Scientist: The target is a tetratricopeptide repeat protein from Dinophyceae, and the sequence may be only one domain of it.
Target: MLYTDYGFTLVALGRFEEAVGPLQQGLTRNAAVPHAQNALGYAFANMQMLQEAQDAFAQGLEYDPENPLIWSNLAVVWMAAGAFQQAAQGLEKALALETGP
Starting antibody, VH and VL: VH: DVQLQESGPSLVKPSQTLSLTCSVTGDSITNQYWSWIRKFPGNRLEYMGFVSNKGKTYYNPSLKSRISITRDTSKNQYYLDLNSVTTEDTATYYCANNSLKYWGQGTLVTVSA VL: DIVLTQSPATLSVTPGNSVSLSCRASQSVIIFLHWYQQKSHESPRLLIKYGSKLESGIPSRFSGSGSGTDFTLSINSVETEDFGMYFCQQSFDFPYTFGGGTKLEIK

The predicted pose of the binder on its target:
């Protein structure tokens, strides 16, 4: 609880490298926190650690598979990696989840 | 450590409702998505549906209005109801978490007159 | 629905040899393809998530590769406990689907 809250604050302040440790410690105690997985992925992405970002976002989707924010963040990671077809697929998924059927 | 266990009848007559219970220990059912999967004779697996951590349900269209997944958070259990069964619903039924890492042992349900 | 086609349907191998099992998706599932083993009278066992991520406790002789539509499960130096059914499963789009399976059997 406190570790994830501290990590969120560091992410909000743009202190991404500092956020990683607290977020990981919180997730070691409870992995079923998709918004902490998303924050961790966001921190890694801003540090240009694209594989680590993808892994964290995918883990978040295991606990919240219909989260359009996580899908869009994955798409941003894929765009940064030059995987433009995968990024387009991810954004289409995120749009479908926001608009609903 | 999450553990799941199916329970319910092993024999159901055609046109009746198949009802199964999944008892979950080691985690709250409000923390994850929870699934029902079945395996037909001949090794074909079908993902039947899931219930979200907020209680919203998603059903395989192949089962349409025949399927209902519900839960009781006070008992940490979730349930499968499959209406109007036929012999084609004979299968081993599994409960599992959303990542399909934790599975119950499976329960064979035979639909026979 | 996304159709997953596994090949071969049956693969006979002598213990100690290596094998590869194929899963092809009818449309791209990006990385959202997972591999399971199921032995007789047991529940499915998760081996690989996201095409290539080995689950904790799974022997390192198992590996996965591929993305998009073409995925491979490889078993280096097959052991006698590896015989059984192998299934791929996609979690990209609902309803989630399984492949038809590959039976790995002793030659």
The calls on binding here rest on scores computed from modelled interfaces, not on measurements.

Scientist: Take asparagine in place of VH Ser99, counting residues straight along each chain. Ser99 sits in CDR-H3 and only grazes the target's Glu62. What would you expect from this swap?

Colleague: Expect roughly unchanged binding. Asn99 makes equally light contact with Glu62 and Tyr63. Elsewhere, VH Lys56 gains a salt bridge with the target's Glu66, yet the prediction doesn't move. Probably one small polar side chain simply replaces another at a light contact. The parent sequence stays as it is.

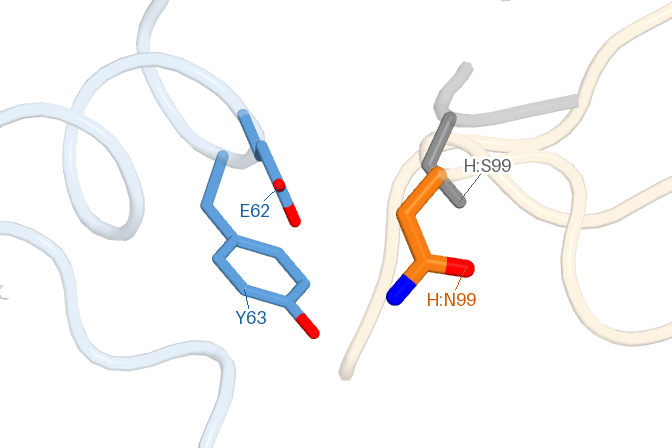
Asparagine (orange) in place of VH Ser99 (gray), with the target's Glu62 and Tyr63 in blue. In every panel, a dashed line is a polar contact in that particular model; the text follows the consensus of the predictions, so the two can differ.

Scientist: Next, valine in place of VL Phe32. This CDR-L1 phenylalanine packs against the target's Leu61, Trp71 and Trp78. Is the mutant a stronger binder?

Colleague: No, it's predicted to be a far weaker one. Val32 keeps only Trp71. VL Tyr50 also loses its hydrogen bond to Glu62, while VL Lys53 gains a salt bridge with Asp55, which doesn't make up the difference. The likely reason is size and aromaticity: valine is too small to fill the space phenylalanine occupies among those residues. The swap is dropped.

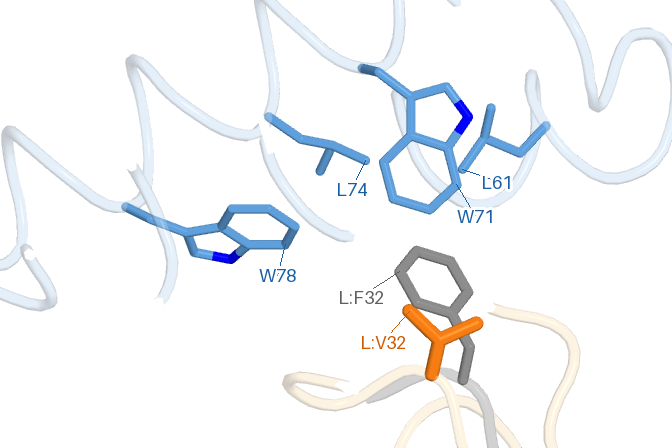
Valine in place of VL Phe32, with the target's Leu61, Trp71, Leu74 and Trp78.

Scientist: Now arginine in place of VH Tyr58, in CDR-H2. The tyrosine packs against the target's Glu66 and hydrogen-bonds to it. If we make this swap, do we lose affinity?

Colleague: No, the model has us gaining it. Arg58 forms a salt bridge with Glu66. VH Asn98 loses its hydrogen bond to the backbone of Glu62, but the mutant still comes out ahead. Opposite charges meeting at Glu66 probably account for the gain. Arg58 is carried forward into the parent sequence.

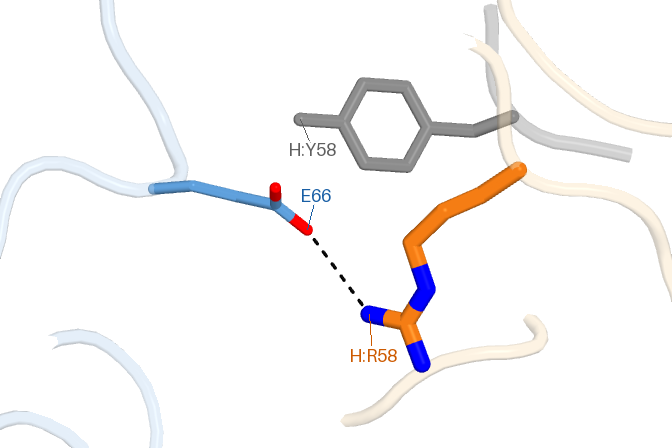
Arginine in place of VH Tyr58, with the target's Glu66.

Scientist: Two swaps together: tyrosine in place of VH Arg58, and phenylalanine in place of VL Ile31. Arg58 holds the salt bridge with Glu66, and Ile31, in CDR-L1, packs on the target's Gln54. How would the pair change the interaction?

Colleague: It would weaken it, by prediction. Tyr58 still packs on Glu66, but without the salt bridge. Phe31 reaches both Gln54 and Ala58, and VH Tyr33 gains a hydrogen bond to the backbone of Tyr63. Against that, Tyr33 loses its packing on Pro65, VH Ser99 its packing on Glu62, and VL Tyr50 its hydrogen bond to the backbone of Ala58. The lost charge pairing is a plausible contributor, but the two swaps can't be separated here. The parent sequence keeps Arg58 and Ile31.

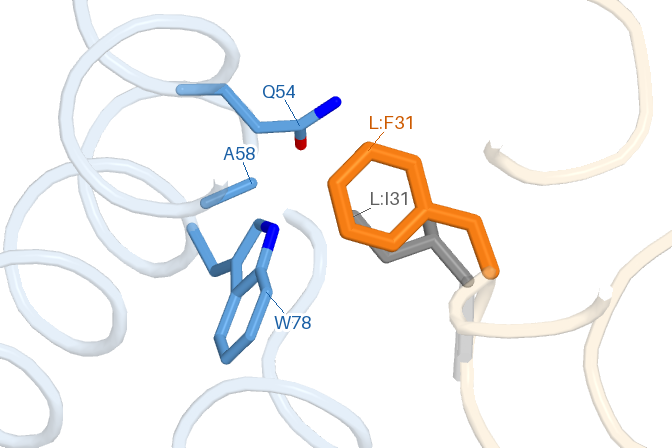
Phenylalanine in place of VL Ile31, with the target's Gln54, Ala58 and Trp78.

Scientist: Then asparagine in place of VH Gln32, with phenylalanine in place of VL Ile31. Gln32, in CDR-H1, packs on the target's Tyr63, and Ile31 on Gln54. Tighter, looser, or the same?

Colleague: Looser, according to the model. The contacts don't explain it: Asn32 still packs on Tyr63, Phe31 touches Gln54 and Trp78, and VH Asn98 even picks up Pro65 and a hydrogen bond to the backbone of Glu62. Neither swap can be blamed on its own. Both are left out.

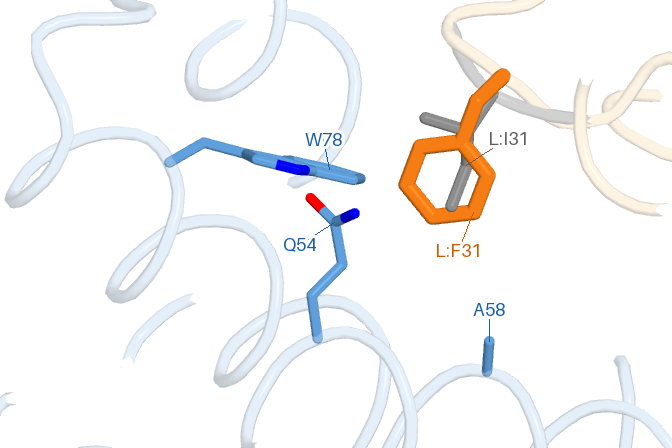
Phenylalanine in place of VL Ile31, with the target's Gln54, Ala58 and Trp78.

Scientist: Aspartate in place of VH Ser99, then. In the current parent sequence the serine packs on Glu62. Does the swap help or hurt?

Colleague: It's expected to hurt. Asp99 still packs on Glu62, but now two negative charges sit close together, and their repulsion is the likely cause. Asparagine, similar in size but uncharged, leaves the prediction about level at this position, which fits that reading. Ser99 stays.

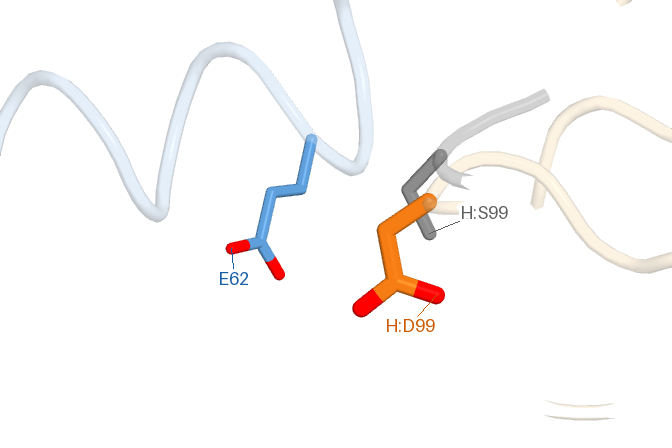
Aspartate in place of VH Ser99, with the target's Glu62.

Scientist: Leucine in place of VH Asn98, also in CDR-H3. Asn98 now makes only slight contact with the target's Pro65. What would you expect?

Colleague: Expect stronger binding, probably. Leu98 packs on both Glu62 and Pro65. A nonpolar side chain likely suits the proline, and the nonpolar part of Glu62, better than a polar asparagine does. Leu98 joins Arg58 in the parent sequence.

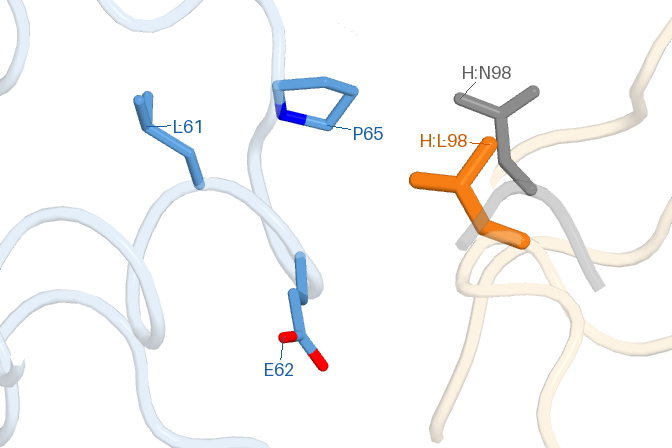
Leucine in place of VH Asn98, with the target's Leu61, Glu62 and Pro65.

Scientist: Another pair: tyrosine in place of VH Arg58 and glycine in place of VH Leu98. Arg58 packs on Glu66 and forms the salt bridge, while Leu98 packs on Glu62 and Pro65. Is this mutant a stronger binder?

Colleague: No, it's predicted to be weaker. Tyr58 keeps some packing on Glu66 but not the salt bridge, and Gly98 has no steady contact with the target. VL Tyr50 also loses its hydrogen bond to the backbone of Ala58. Lost charge pairing and a missing side chain could each contribute, in shares the pair doesn't reveal. The parent sequence is unchanged.

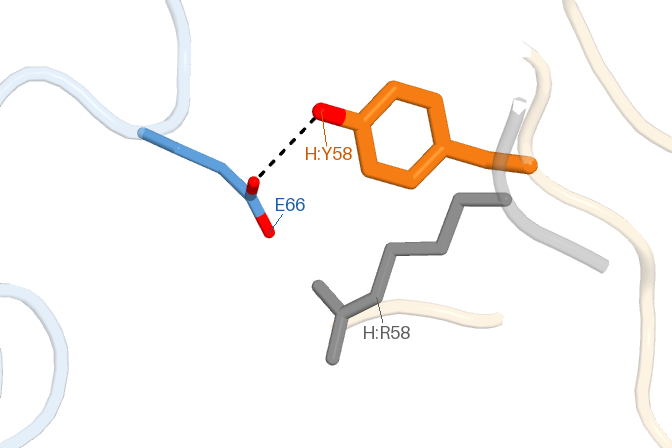
Tyrosine in place of VH Arg58, with the target's Glu66.

Scientist: Glutamine in place of VH Asn53, in CDR-H2. The asparagine has no steady contact with the target. Do we lose affinity?

Colleague: No, affinity is kept, as far as the model can tell. Gln53 only brushes Tyr63. The side chain is longer but still polar, and so slight a contact probably adds little. The swap isn't adopted.

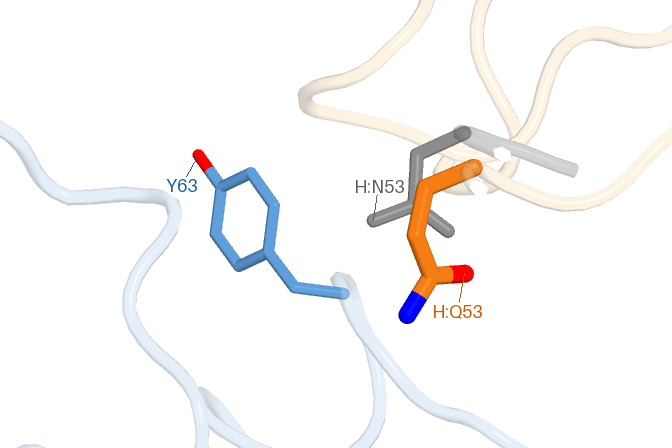
Glutamine in place of VH Asn53, with the target's Tyr63.

Scientist: Glycine in place of VH Arg58, together with serine in place of VL Phe92. Arg58 has its salt bridge with Glu66. Phe92, in CDR-L3, packs on the target's Trp71 and Gln89, and its backbone hydrogen-bonds to Lys93. How would this change the interaction?

Colleague: It would weaken it badly, by prediction. Gly58 has no steady contact, and Ser92 keeps only the backbone hydrogen bond to Lys93. VH Tyr33 also loses its packing on Tyr63. A charge partner and an aromatic side chain disappear at once, so the damage is understandable but can't be divided between them. Both original residues remain.

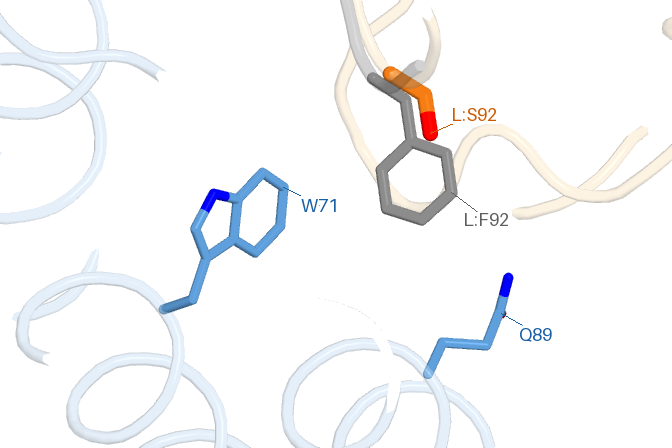
Serine in place of VL Phe92, with the target's Trp71 and Gln89.

Scientist: Valine in place of VH Tyr33, with glutamine in place of VH Asn53. Tyr33, in CDR-H1, packs on Tyr63 and Pro65; Asn53 still has no steady contact. Tighter, looser, or the same?

Colleague: Tighter, the model says. Val33 packs on Tyr63 alone, while the side chain of Gln53 hydrogen-bonds to the backbone of Ala32. VH Asn31 now packs on Ala32 and VH Phe50 on Pro65, though VH Gln32 loses Tyr63. Perhaps the smaller valine leaves room for neighbours to make contact. Gln53 alone left this same parent sequence about level, so the gain needs Val33, either by itself or in combination. Both swaps are carried forward, alongside Arg58 and Leu98.

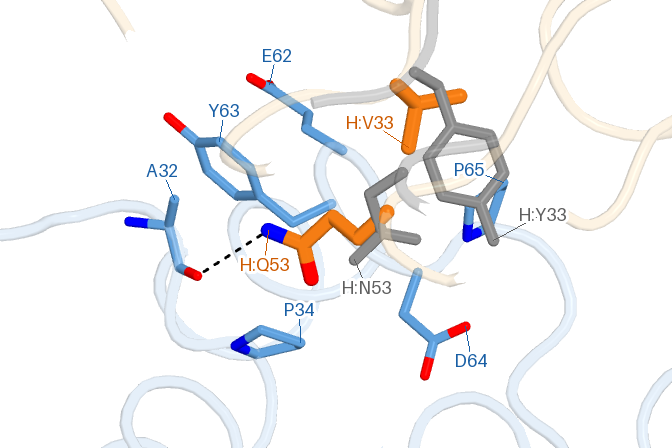
Valine in place of VH Tyr33 and glutamine in place of VH Asn53, with the target's Ala32, Pro34, Glu62, Tyr63, Asp64 and Pro65.

Scientist: Over to VL: asparagine in place of Ile31 and tyrosine in place of Phe94. Ile31 packs on Gln54, and Phe94, in CDR-L3, lightly touches Glu66 and Lys93. Does the pair help or hurt?

Colleague: It probably hurts. Asn31 merely skims Gln54, and Tyr94 makes the same light contacts as Phe94. The weaker packing of the polar Asn31 is the visible change, but with two swaps made together that is only a suspicion. The parent sequence stands.

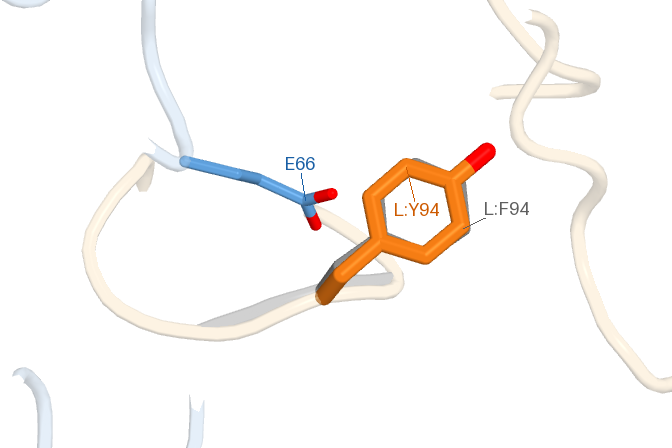
Tyrosine in place of VL Phe94, with the target's Glu66.

Scientist: Valine in place of VH Leu98, which packs on Glu62 and Pro65. What would you expect?

Colleague: Expect roughly unchanged binding. Val98 keeps Glu62 but loses its packing on Pro65. It is smaller yet still nonpolar, which may be enough here. Leu98 stays.

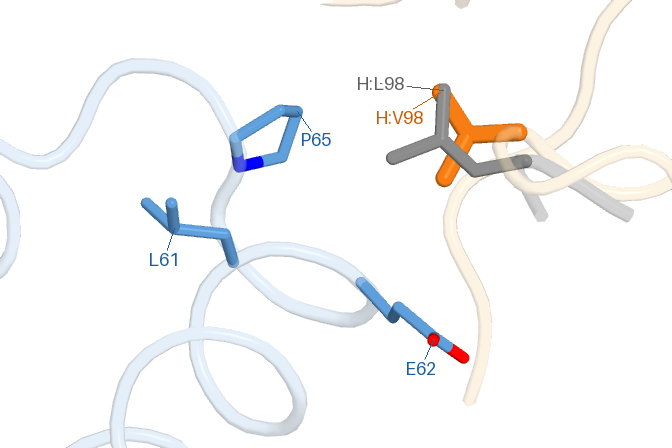
Valine in place of VH Leu98, with the target's Leu61, Glu62 and Pro65.

Scientist: And methionine in place of that same Leu98, with the same two contacts at stake. Is that mutant a stronger binder?

Colleague: No, it's predicted to bind about as well. Met98 packs on Glu62 and Pro65 just as leucine does, and VH Gln32 regains Tyr63. The two side chains are similar in size and both nonpolar, so a near tie is unsurprising. Leu98 is kept.

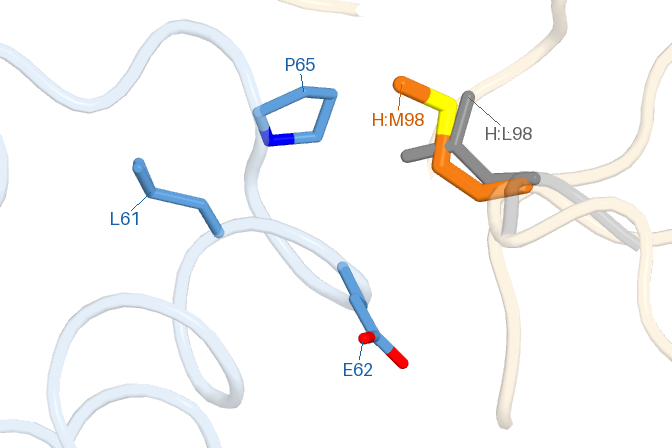
Methionine in place of VH Leu98, with the target's Leu61, Glu62 and Pro65.

Scientist: Serine in place of VL Ile30, in CDR-L1. The isoleucine packs on Trp78, Gln86 and Gln89. Do we lose affinity?

Colleague: Yes, affinity is expected to fall. Ser30 gains a hydrogen bond to Gln86 but no longer packs on Trp78 or Gln89. The small polar side chain probably gives up more nonpolar packing than the hydrogen bond repays. Ile30 stays.

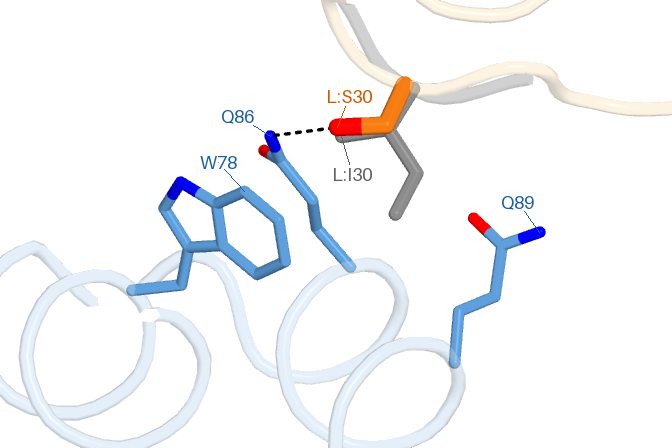
Serine in place of VL Ile30, with the target's Trp78, Gln86 and Gln89.

Scientist: Leucine in place of VL Phe92 and glutamine in place of VL Asp93. Phe92 packs on Trp71 and bonds to Lys93 through its backbone; Asp93 forms a salt bridge with Lys93. How would the pair change the interaction?

Colleague: It would likely weaken it. Leu92 retains both of Phe92's contacts, but Gln93 hardly meets Lys93. Glutamine has no charge to offer the lysine, which may be the main loss, though Leu92 can't be cleared. Neither swap is kept.

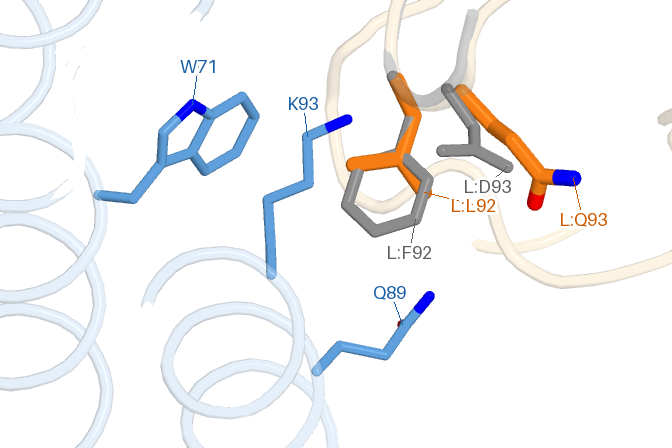
Leucine in place of VL Phe92 and glutamine in place of VL Asp93, with the target's Trp71, Gln89 and Lys93.

Scientist: Tryptophan in place of VH Asn31, with tyrosine in place of VH Arg58. Asn31, in CDR-H1, packs on Ala32, and Arg58 holds Glu66. Tighter, looser, or the same?

Colleague: Looser, by prediction. Trp31 makes only faint contact with Asn30, Ala32 and Tyr63, and Tyr58 packs on Glu66 without a salt bridge. The missing charge pairing probably matters, but Trp31's share is unknown. The parent sequence holds.

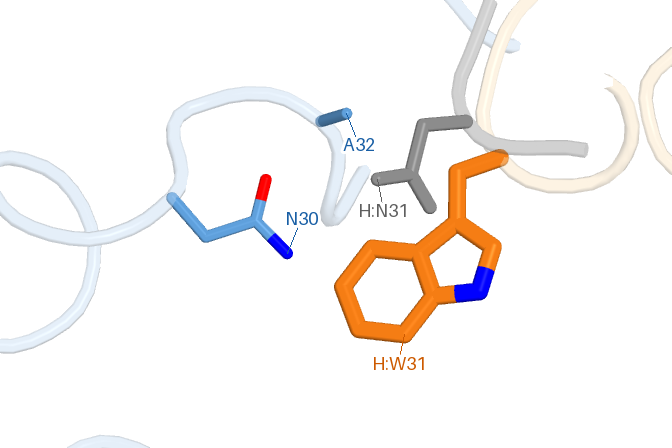
Tryptophan in place of VH Asn31, with the target's Asn30 and Ala32.

Scientist: Isoleucine in place of VL Tyr96, in CDR-L3, where the tyrosine lightly touches Pro65. Does it help or hurt?

Colleague: It's predicted to hurt. Ile96 has no steady contact with the target, and VL Tyr50 loses its hydrogen bond to the backbone of Ala58. Losing the larger aromatic side chain may disturb its surroundings, but so light a contact doesn't fully explain the drop. Tyr96 stays.

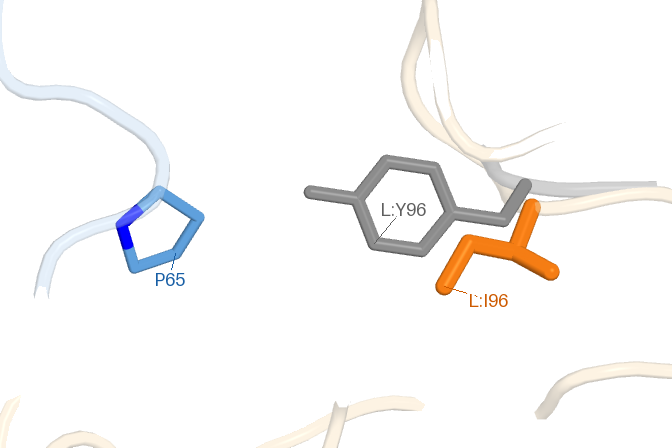
Isoleucine in place of VL Tyr96, with the target's Pro65.

Scientist: So which design is the overall best?

Colleague: The parent sequence as it now stands, with four VH swaps: Val33, Gln53, Arg58 and Leu98. VL is unchanged. It's predicted to bind far better than the starting antibody.
Final design, VH and VL: VH: DVQLQESGPSLVKPSQTLSLTCSVTGDSITNQVWSWIRKFPGNRLEYMGFVSQKGKTRYNPSLKSRISITRDTSKNQYYLDLNSVTTEDTATYYCANLSLKYWGQGTLVTVSA VL: DIVLTQSPATLSVTPGNSVSLSCRASQSVIIFLHWYQQKSHESPRLLIKYGSKLESGIPSRFSGSGSGTDFTLSINSVETEDFGMYFCQQSFDFPYTFGGGTKLEIK

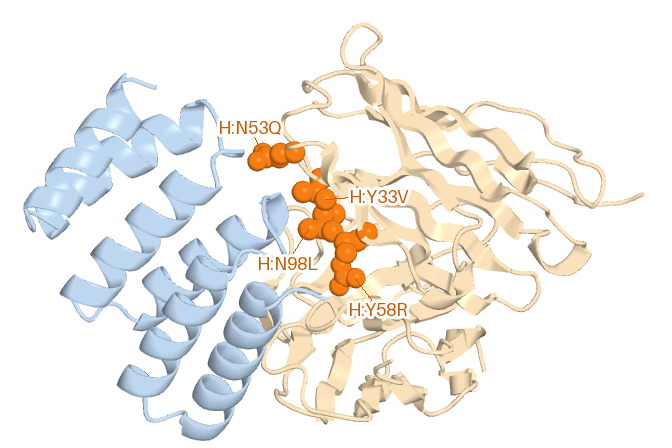
The whole final complex, with the target in pale blue, the binder in pale orange, and the side chains that differ from the start as orange spheres.

Scientist: What does this target want from a binder?

Colleague: On the VL side, the predictions favor nonpolar bulk against the target's tryptophans. Phe32 should stay large and aromatic, and Ile30 nonpolar. Phe92 looks valuable too, though it was only changed alongside other residues. Asp93 suits Lys93 as an opposite charge, with the same caveat. Ile31 is best left alone: phenylalanine and asparagine both appear in weaker mutants, but always with a second swap. Tyr96 is worth keeping despite its light contact.

On the VH side, position 58 wants a positive charge facing Glu66. Arginine beats tyrosine when swapped alone, and every mutant that removes it is predicted to be weaker, though each carries another change. Position 98 wants a nonpolar side chain near Glu62 and Pro65: leucine, methionine and valine come out about level, and leucine beats asparagine. Position 99 tolerates serine or asparagine, but a negative charge beside Glu62 is best avoided. Valine at 33 with glutamine at 53 is favored as a pair; glutamine alone adds nothing clear, and valine alone remains untested.

In short, the predictions favor filling the space around the tryptophans, answering Glu66 and Lys93 with opposite charges, and keeping negative charge away from Glu62.